A two-helix binder for a FadR/GntR family regulator

The target is a FadR/GntR family transcriptional regulator from Bacillaceae; proteins of this family are bacterial regulators that bind DNA. The site lies on its helices and poses a mixed chemical problem. Much of it is greasy: I81, M84, F88, F89, L98, V101, I168 and L172 offer hydrophobic surface. Charged residues sit among them, with R82 and R167 positive and E77, D86 and D97 negative. A binder has to cover the grease without leaving the charges badly matched.

Target sequence: MKPSFKEKKGISEKVADYIKEQIRLGVYPEGDKIPSERDMAISLDVSRNTVREAYKILEAYGYLKAEHGRGVFIASEAEQIRKMTDAFFVSGDQINDLYAVRLVLEEAVVEWAVLNGTDEQIAALDSIVNDAVAAVKADSNSADVANYDLRFHLCLAEMSKNEVANRIMHHLIDLLAKARTQSMQIPKRAEQSVQEHSVIVEAIKNRDVDGAKKAMRHHIESIDKSVREKKKT

The starting design is an 85-residue minibinder. Its helix 1 and helix 2 do most of the work, and a short loop at the front adds M1 and F3.

Starting binder sequence: MRFTAEDQEFFATSAALAALMAKHSKSKKSRINFARQFLDIVRFVLALSDPDDDDESQKKFREFLIYLRDELKEILRENGYYDFD

Here is the predicted structure of the unmutated complex.
Amino acid sequence: MKPSFKEKKGISEKVADYIKEQIRLGVYPEGDKIPSERDMAISLDVSRNTVREAYKILEAYGYLKAEHGRGVFIASEAEQIRKMTDAFFVSGDQINDLYAVRLVLEEAVVEWAVLNGTDEQIAALDSIVNDAVAAVKADSNSADVANYDLRFHLCLAEMSKNEVANRIMHHLIDLLAKARTQSMQIPKRAEQSVQEHSVIVEAIKNRDVDGAKKAMRHHIESIDKSVREKKKT
Amino acid sequence: MRFTAEDQEFFATSAALAALMAKHSKSKKSRINFARQFLDIVRFVLALSDPDDDDESQKKFREFLIYLRDELKEILRENGYYDFD
């Protein structure tokens, strides 16, 4: 006779639900270290393996967080929200959709950078591009070139004088960190990106809003195409 | 629960990013998936909020969450997805 897996929740799931309720009630306050698997097993009169599986369930849902070398702690609801939200953005093959969003955001950011950026900020942006040119010519490693790419886009976000756009751009760049490193490793991508940045900077120097937006669109579309073609191989 | 200004800003920037992904995705399937998954997150955050909190920033944040929930439901309806909650 085959067992039925639909009839009831496993004991580990019931234990996880109980502990979750105790966290909600404040019995295990946020920020505190959760009792050891042994102590919890004694307290609940279940096996240590049952508690271990319950802790894994709670960690997967963001109720617990492991801190390397320090143990396992009760996550705050804010930390749980952050974990759920970050997992949403990085699940599956979301990178192509993130580039579509990057295009929309960076067109607006570059327009505002043209309108609101100071001459000092434009000079700083130009210096970032000149340093990136030198780094590419020196055949610097992909991490150094990726750092200049990061600094270029974050400098633009600051120049926009829009605090909301700046914060969204920082968040987007953090989510794209793996993709930025990988894109700079694609053959000739770093050289192409630096050339594309130069075109953007020249439009900004001329206070040419439409030119800057068109140059940024070309740049993001070029990266997106390169990333998509690498994934096909 | 009561959300700090930092928590509210983190969620607002994340919601703006997710809404942009839902609107500007090149795939209808991806737009539906983004809207559906982010709706689950919005509901979770809304359920943690306190509807009786008199603080003005908490009230405004809750109103924003309700607005966002309703917008995401409408996006799903417009794309033929009706099974939510």
């Amino acid at each position: 006779m085959k067992p039925s897996f639909k009839e009831k929740k496993g004991i580990s799931e019931k234990v996880a639900d109980y502990i979750k309720e105790q966290i909600r009630l404040g019995v295990y306050p946020e920020g505190d270290k959760i009792p050891s698997e042994r102590d919890m097993a004694i307290s609940l009169d279940v096996s240590r393996n049952t508690v271990r599986e319950a802790y894994k369930i709670l960690e997967a849902y963001g109720y617990l967080k492991a801190e390397h070398g320090r143990g396992v702690f009760i996550a705050s609801e804010a930390e749980q929200i952050r974990k759920m939200t970050d997992a949403f953005f990085v699940s599956g093959d979301q990178i192509n959709d993130l580039y579509a969003v990057r295009l929309v955001l960076e067109e607006a950011v570059v327009e505002w950078a043209v309108l609101n950026g100071t001459d000092e900020q434009i000079a700083a942006l130009d210096s970032i591009v000149n340093d990136a040119v030198a780094a590419v010519k020196a055949d610097s490693n992909s991490a150094d070139v990726a750092n200049y790419d990061l600094r270029f886009h974050l400098c633009l976000a600051e120049m926009s004088k829009n605090e909301v756009a700046n914060r969204i751009m920082h968040h987007l760049i953090d989510l794209l960190a793996k993709a930025r490193t990988q894109s700079m490793q694609i053959p000739k991508r770093a050289e192409q990106s630096v050339q594309e940045h130069s075109v953007i900077v020249e439009a900004i120097k001329n206070r040419d809003v439409d030119g800057a937006k068109k140059a940024m669109r070309h740049h993001i579309e070029s990266i997106d195409k390169s990333v998509r073609e690498k994934k096909k191989t | 629960m009561r959300f700090t200004a930092e928590d509210q800003e983190f969620f607002a920037t994340s919601a703006a990013l997710a809404a942009l992904m839902a609107k500007h995705s090149k795939s209808k399937k991806s737009r539906i998936n983004f809207a559906r998954q982010f709706l689950d997150i919005v509901r979770f955050v809304l359920a943690l909020s306190d509807p009786d909190d008199d603080d003005e920033s908490q009230k405004k944040f809750r109103e924003f969450l309700i607005y966002l929930r309703d917008e995401l439901k409408e996006i799903l309806r417009e794309n033929g997805y009706y099974d939510f909650d």

Both the complexes and the verdicts on binding come from computer modelling; nothing here has been measured in a laboratory. In each round, substitutions are made in the parent, meaning the best design so far, and the result is compared with that parent. Only a variant predicted to be better becomes the next parent.

Q: Does combining S14Q on helix 1 with Q37R and F44Y on helix 2 weaken binding?

A: Yes, it is predicted to, so the starting design remains the parent. The parent's S14 touches the target's F89; Q14 keeps that contact and adds hydrogen bonds to T85 and H171. R37 still lies against F88 and its side chain bonds to that residue's backbone. Y44 gains a hydrogen bond to Q80 but gives up I81. Meanwhile the binder's unchanged F10 loses T85 and H171. Perhaps the new polar bonds do not repay that lost aromatic packing.

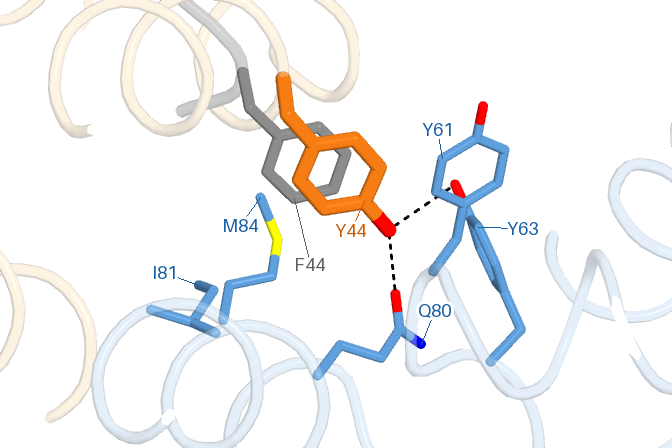
Close-up of F44Y in the binder, with the target's Y61, Y63, Q80, I81 and M84; the old side chain is gray, the new one orange and the target blue. Dashes in these pictures mark polar contacts in a single prediction; the text goes by what most predictions agree on, which may be fewer bonds.

Q: Is the variant with M1Q, D7E, F10D and L17F going to bind the target worse?

A: Yes, worse, by prediction, and the parent stays. M1, in the front loop, packs on E77 and A78; Q1 keeps E77, now with a hydrogen bond, but loses A78. On helix 1, D7 has a salt bridge with R82, which E7 does not keep. F10 covers R82, T85 and H171, whereas D10 pairs with R167 instead. F17 actually reaches more greasy residues than L17 did, including V101 and I168. The whole binder shifts, so no single substitution can be blamed, though trading an aromatic ring for a small acid at position 10 probably costs hydrophobic cover.

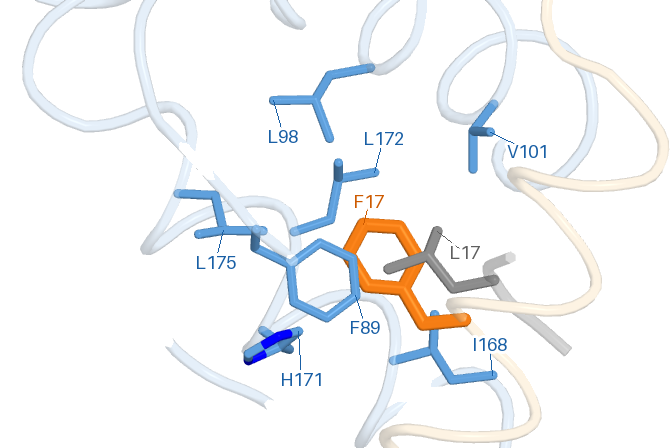
Close-up of L17F in the binder, with the target's F89, L98, V101, I168, H171, L172 and L175.

Q: Does pairing E6D on helix 1 with K26D in the loop after it make this binder a better binder?

A: No, a worse one, according to the model, and the parent is unchanged. E6 only grazes the target's R82, while D6 forms a hydrogen bond to R82 through its own backbone. K26 sits near R228, another positive charge, and D26 removes that clash without finding a lasting partner. Elsewhere, F44 loses its contact with Q80. On charge alone K26D looks sensible, so the contacts do not really explain the decline.

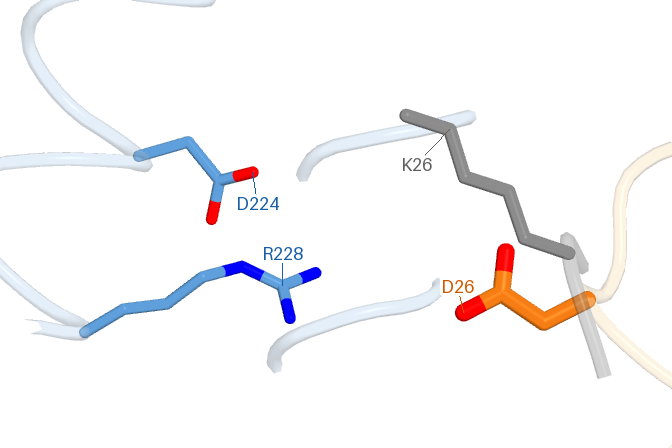
Close-up of K26D in the binder, with the target's D224 and R228.

Q: Would S14V, S25K, S30G and Q37I together make the binder better?

A: Probably not; predicted binding looks about unchanged, and the parent is kept. V14 holds on to F89 and adds T85. In the loop, S25 hardly meets D97, but K25 forms a salt bridge with it and a hydrogen bond to Q94. Position 30 has no steady contact before or after, and I37 rests on F88 just as Q37 did. Against these gains, D7 loses its salt bridge with R82 and F10 loses T85. Gains and losses may roughly cancel.

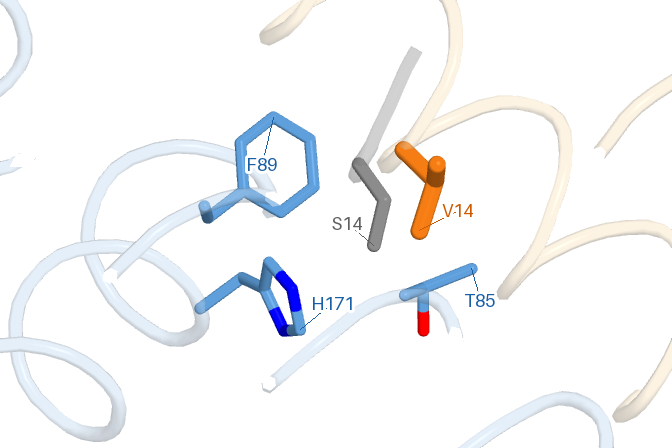
Close-up of S14V in the binder, with the target's T85, F89 and H171.

Q: Suppose someone swapped in F34I and F44Y, both on helix 2. Would that be an upgrade for binding?

A: Yes, a predicted upgrade, and this pair becomes the new parent. F34 packs on F88, Q94 and D97; the smaller I34 keeps only F88. Y44 holds Q80 and M84 and adds a hydrogen bond to Q80, but no longer packs on I81. The binder's S30 also gains a hydrogen bond to D97, which may help. The two substitutions arrive together, and F44Y also featured in the weaker first round, so neither earns the credit alone.

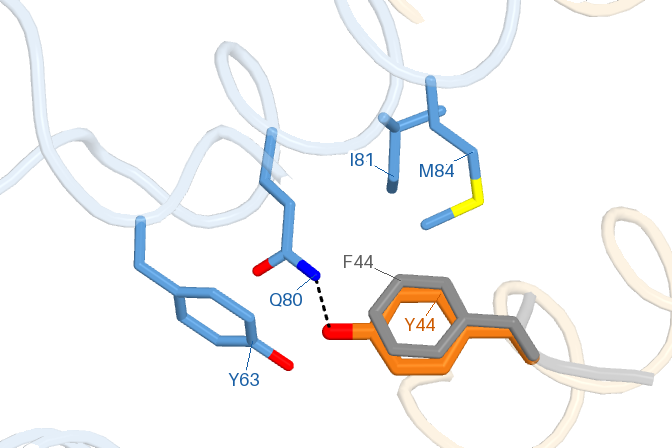
Close-up of F44Y in the binder, with the target's Y63, Q80, I81 and M84.

Q: Does the set E6T, M21H, I34L and L48N weaken the interaction between the binder and the target?

A: Yes, it is predicted to weaken it greatly, and the parent stands. The model no longer settles on a trustworthy complex, so the new contacts cannot be described. What is at stake is clear from the parent: M21 on helix 1 packs on F89, Q94, D97 and V101, I34 on F88, and L48, far along helix 2, on E77 and I81. E6 matters less, just grazing R82. Putting polar side chains in place of greasy M21 and L48 is a likely part of the trouble, though the round does not separate the four.

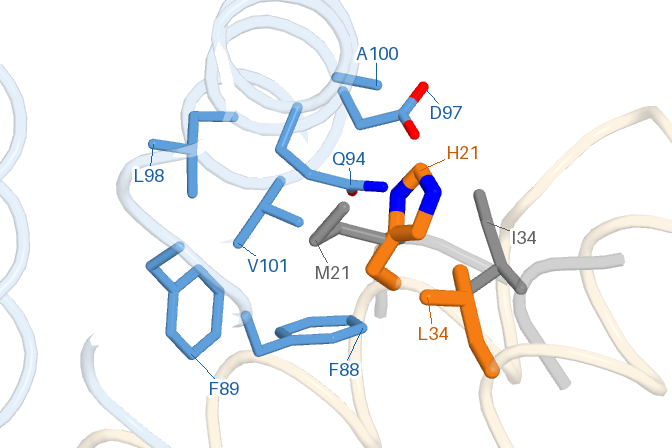
Close-up of M21H and I34L in the binder, with the target's F88, F89, Q94, D97, L98, A100 and V101.

Q: Does Q37G, a single substitution in the middle of helix 2, weaken binding?

A: No, it is predicted to strengthen it, and the parent now carries G37. Q37 packs on F88, and glycine, having no side chain, scarcely meets it. Other contacts go too: T13 loses a hydrogen bond to H171, and L17 loses I168 and H171. The improvement comes despite a thinner list of contacts. One inference is that the binder does better with less bulk facing F88 here. Since this is the only change, the credit belongs to it.

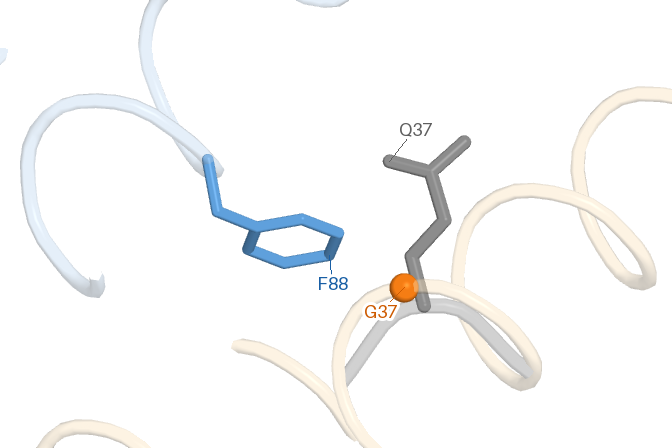
Close-up of Q37G in the binder, with the target's F88.

Q: Is the G37A variant, which puts back a single methyl group at that position, going to bind the target worse?

A: Yes, worse, the model predicts, so glycine stays in the parent. A37 packs on F88, where G37 barely did. F10 picks up D86, and F11 picks up I81 and R82, but M1 lets go of E77 and A78, and I41 lets go of M84. Alanine usually suits a helix better than glycine does, so the result again hints that extra bulk is unwelcome at this spot.

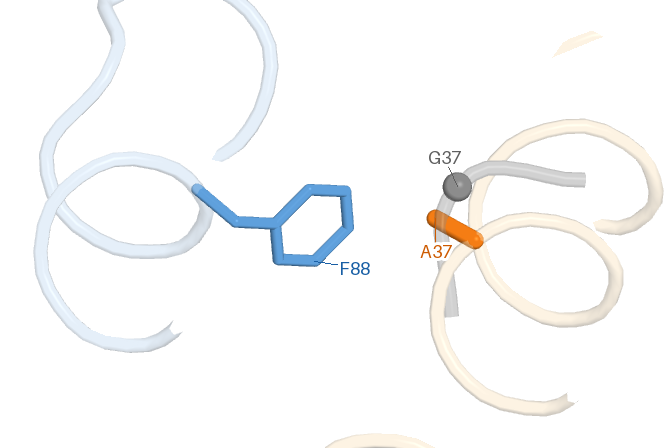
Close-up of G37A in the binder, with the target's F88.

Q: Does A12G, on helix 1, make this binder a better binder?

A: No, it's predicted to be no different, and the parent keeps A12. Neither alanine nor glycine has a steady contact with the target here. Small changes appear elsewhere: L17 regains I168 and H171, while Y44 loses its hydrogen bond to Q80. With no target surface at position 12, there is probably little to win or lose by trimming it.

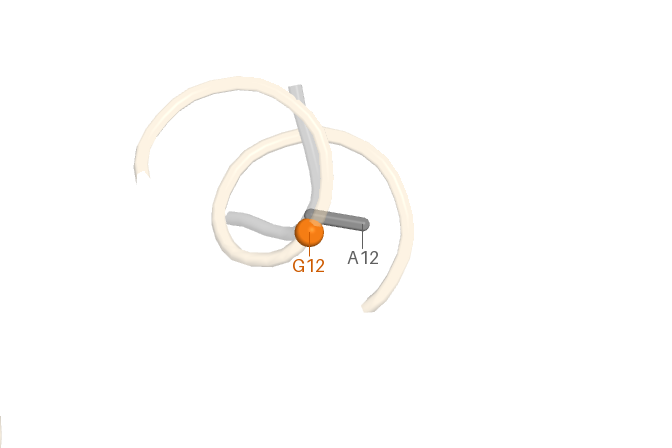
Close-up of A12G in the binder; no target residue is close enough to be drawn.

Q: Would D7W, S14L, L20F and M21V, all on helix 1, make the binder better?

A: Probably not; it looks far worse in the prediction, and the parent holds. Again the model finds no dependable arrangement for the variant. In the parent, D7 has its salt bridge with R82, S14 touches F89, L20 touches V101, and M21 covers F89, Q94, D97, L98 and V101. Tryptophan has no charge to offer R82, which may be one cost. With four substitutions at once, their shares cannot be told apart.

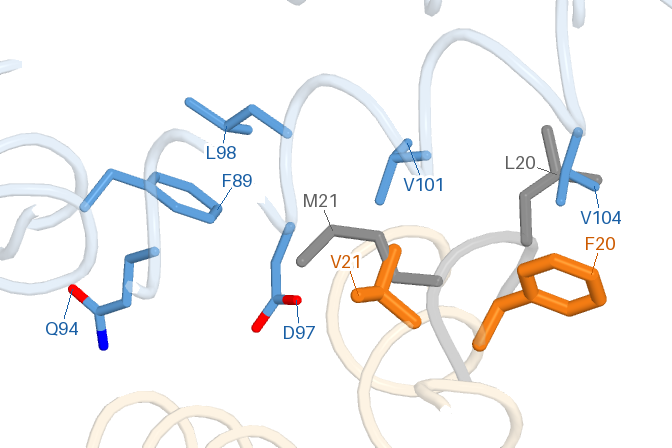
Close-up of M21V and L20F in the binder, with the target's F89, Q94, D97, L98, V101 and V104.

Q: Suppose someone swapped in V42T and Y44F on helix 2, with K60G and I75V on helix 3. Would that be an upgrade for binding?

A: Yes, an upgrade by prediction, and all four pass into the parent. Positions 42, 60 and 75 have no steady contact with the target before or after. F44 gives up the tyrosine's hydrogen bond to Q80 but still packs on I81 and M84. Elsewhere, L20 gains I168 and F38 gains F89, and this added greasy contact may contribute. Phenylalanine is back at 44, yet the round does not show that it beats tyrosine by itself.

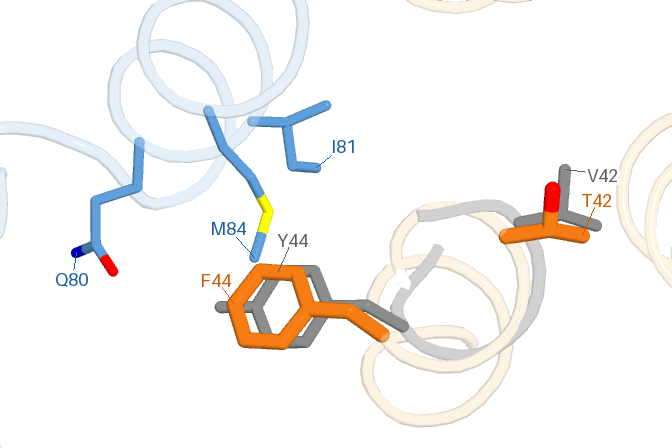
Close-up of Y44F and V42T in the binder, with the target's Q80, I81 and M84.

Q: Does the combination of F3W, D7K, E9K and V45A weaken the interaction between the binder and the target?

A: Yes, the predicted interaction is far weaker, and the parent is retained. W3 packs on I81 more firmly than F3 did. K7, however, loses the salt bridge with R82 and rests on A78 instead. E9 has a salt bridge with R167, and K9 sets a positive charge beside that positive residue. On helix 2, A45 is too short to do more than brush I81, where V45 packs. Turning attraction into repulsion at R167 is a likely contributor, but not an isolated one.

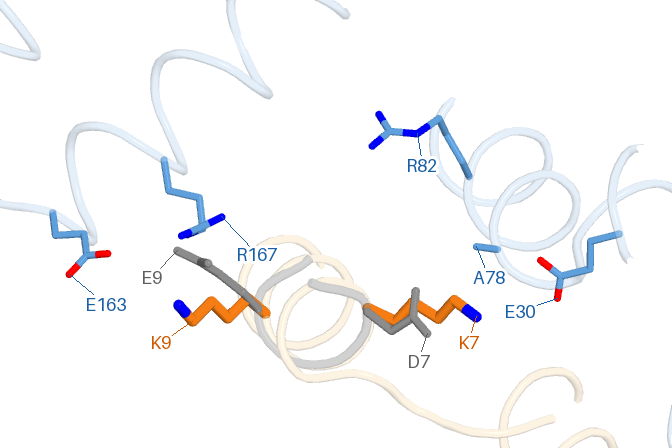
Close-up of E9K and D7K in the binder, with the target's E30, A78, R82, E163 and R167.

Q: Does L17F together with its neighbor A18E, on helix 1, weaken binding?

A: Yes, and heavily, according to the prediction; the parent does not change. The modelled complex is too uncertain for its new contacts to be read. In the parent, L17 packs on F89 and L98, and A18 also lies against F89. A glutamate at 18 would bring a charge to a greasy aromatic neighbor, which is a plausible source of harm. How much the larger ring at 17 adds is left open.

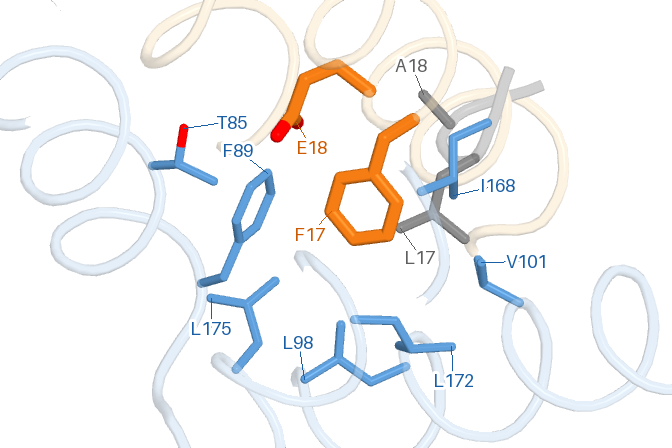
Close-up of L17F and A18E in the binder, with the target's T85, F89, L98, V101, I168, L172 and L175.

Q: Is the variant with A22L and H24Y near the end of helix 1, plus S25A in the loop, going to bind the target worse?

A: No, better, the model predicts, and the trio joins the parent. Position 22 has no steady contact with the target either way, and position 25 just skims D97 in both versions. Y24 packs on V104, as H24 did, while M21 loses L98. Tyrosine's larger ring may suit greasy V104 better than histidine's, but the three substitutions are not separated.

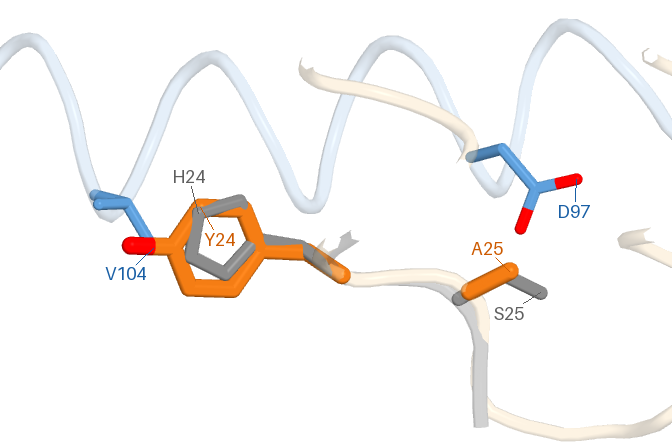
Close-up of H24Y and S25A in the binder, with the target's D97 and V104.

Q: Does F10Y, alone on helix 1, make this binder a better binder?

A: No, it's predicted to be about the same, so F10 stays in the parent. Y10 keeps every contact of F10, with R82, T85 and H171. It also gains a hydrogen bond to D86 and another from its side chain to the backbone of R82. The new hydroxyl must give up water to make these bonds, which may be why they bring no clear gain.

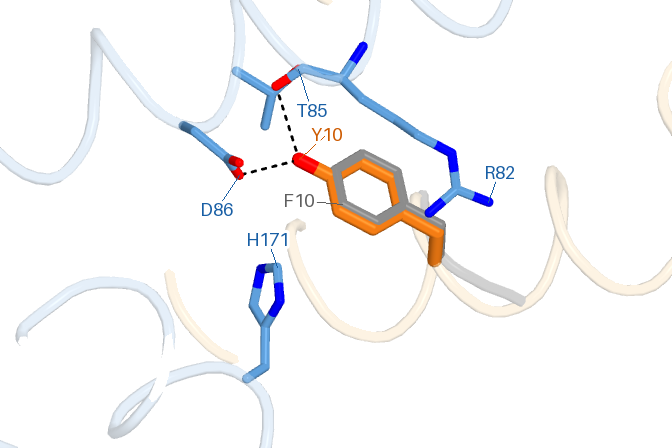
Close-up of F10Y in the binder, with the target's R82, T85, D86 and H171.

Q: Would E6D and Y24M, at opposite ends of helix 1, make the binder better?

A: Probably not; it looks worse in the prediction, and the parent survives. D6 again forms a backbone hydrogen bond to R82, where E6 only comes near it. M24 still packs on V104, but without an aromatic ring. L17 trades L98 for H171, and I41 loses M84. The lost greasy contacts may matter, though the round cannot say which substitution is responsible.

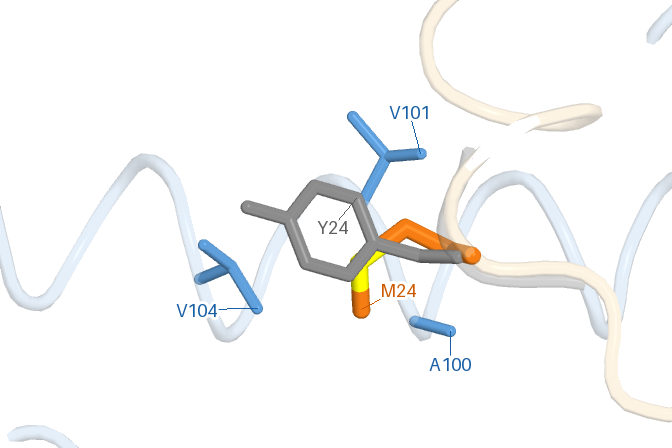
Close-up of Y24M in the binder, with the target's A100, V101 and V104.

Q: Suppose someone swapped in D7N on helix 1 with I34R, I41M and F44L on helix 2. Would that be an upgrade for binding?

A: No, a large downgrade by prediction, and the parent is left as it was. No reliable pose emerges for this variant. The parent's D7 pairs with R82, I34 packs on D97, I41 on M84 and F88, and F44 on I81 and M84. Arginine at 34 could in principle attract D97, yet the set still fails to help. Asparagine lacks the charge that D7 offers R82, which may be part of the loss.

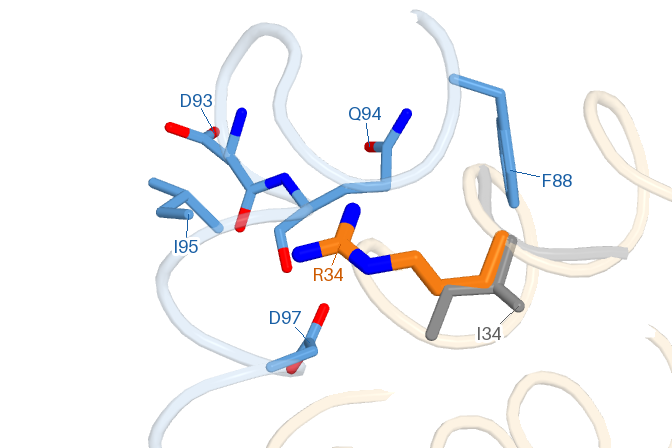
Close-up of I34R in the binder, laid onto the earlier design's pose, with the target's F88, D93, Q94, I95 and D97.

That was the last round. The best design is the parent formed by A22L, H24Y and S25A on top of the earlier gains. It is predicted to bind far better than the starting design, and its modelled interface is a confident one.

Final binder sequence: MRFTAEDQEFFATSAALAALMLKYAKSKKSRINIARGFLDITRFVLALSDPDDDDESQKGFREFLIYLRDELKEVLRENGYYDFD

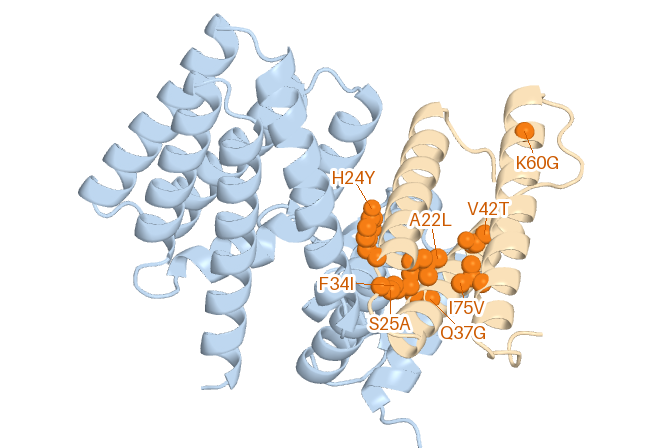
The whole final complex, with the target pale blue, the binder pale orange, and the side chains that differ from the start shown as orange spheres.

Q: What does this target want from a binder?

A: The predictions favor a greasy core framed by well-placed acids. On helix 1, L17, A18, L20 and M21 cover F89, L98, V101 and I168. Every set that altered one of them is predicted to be worse, though always alongside other substitutions. Position 10 suits an aromatic: phenylalanine and tyrosine come out about equal, while aspartate appears only in a weaker set. Position 24 does best with tyrosine so far, again in mixed company.

On helix 2, I41, F44, V45 and L48 meet I81 and M84 and their surroundings. Position 44 seems to want an aromatic ring, but phenylalanine and tyrosine remain unranked. Isoleucine at 34 belongs to the better designs. The clearest lesson is at 37, where glycine is predicted to beat both glutamine and alanine in single swaps.

Among the charges, an acid at 7 can face R82 and one at 9 can face R167. Substitutions there occur only in weaker sets, so keeping D7 and E9 is the cautious choice, not a proven need. What the predictions advise against is positive charge beside R167, polar or charged side chains in the greasy core, and bulk at 37. They also warn that a new hydrogen bond, or a longer list of contacts, is no guarantee of better binding.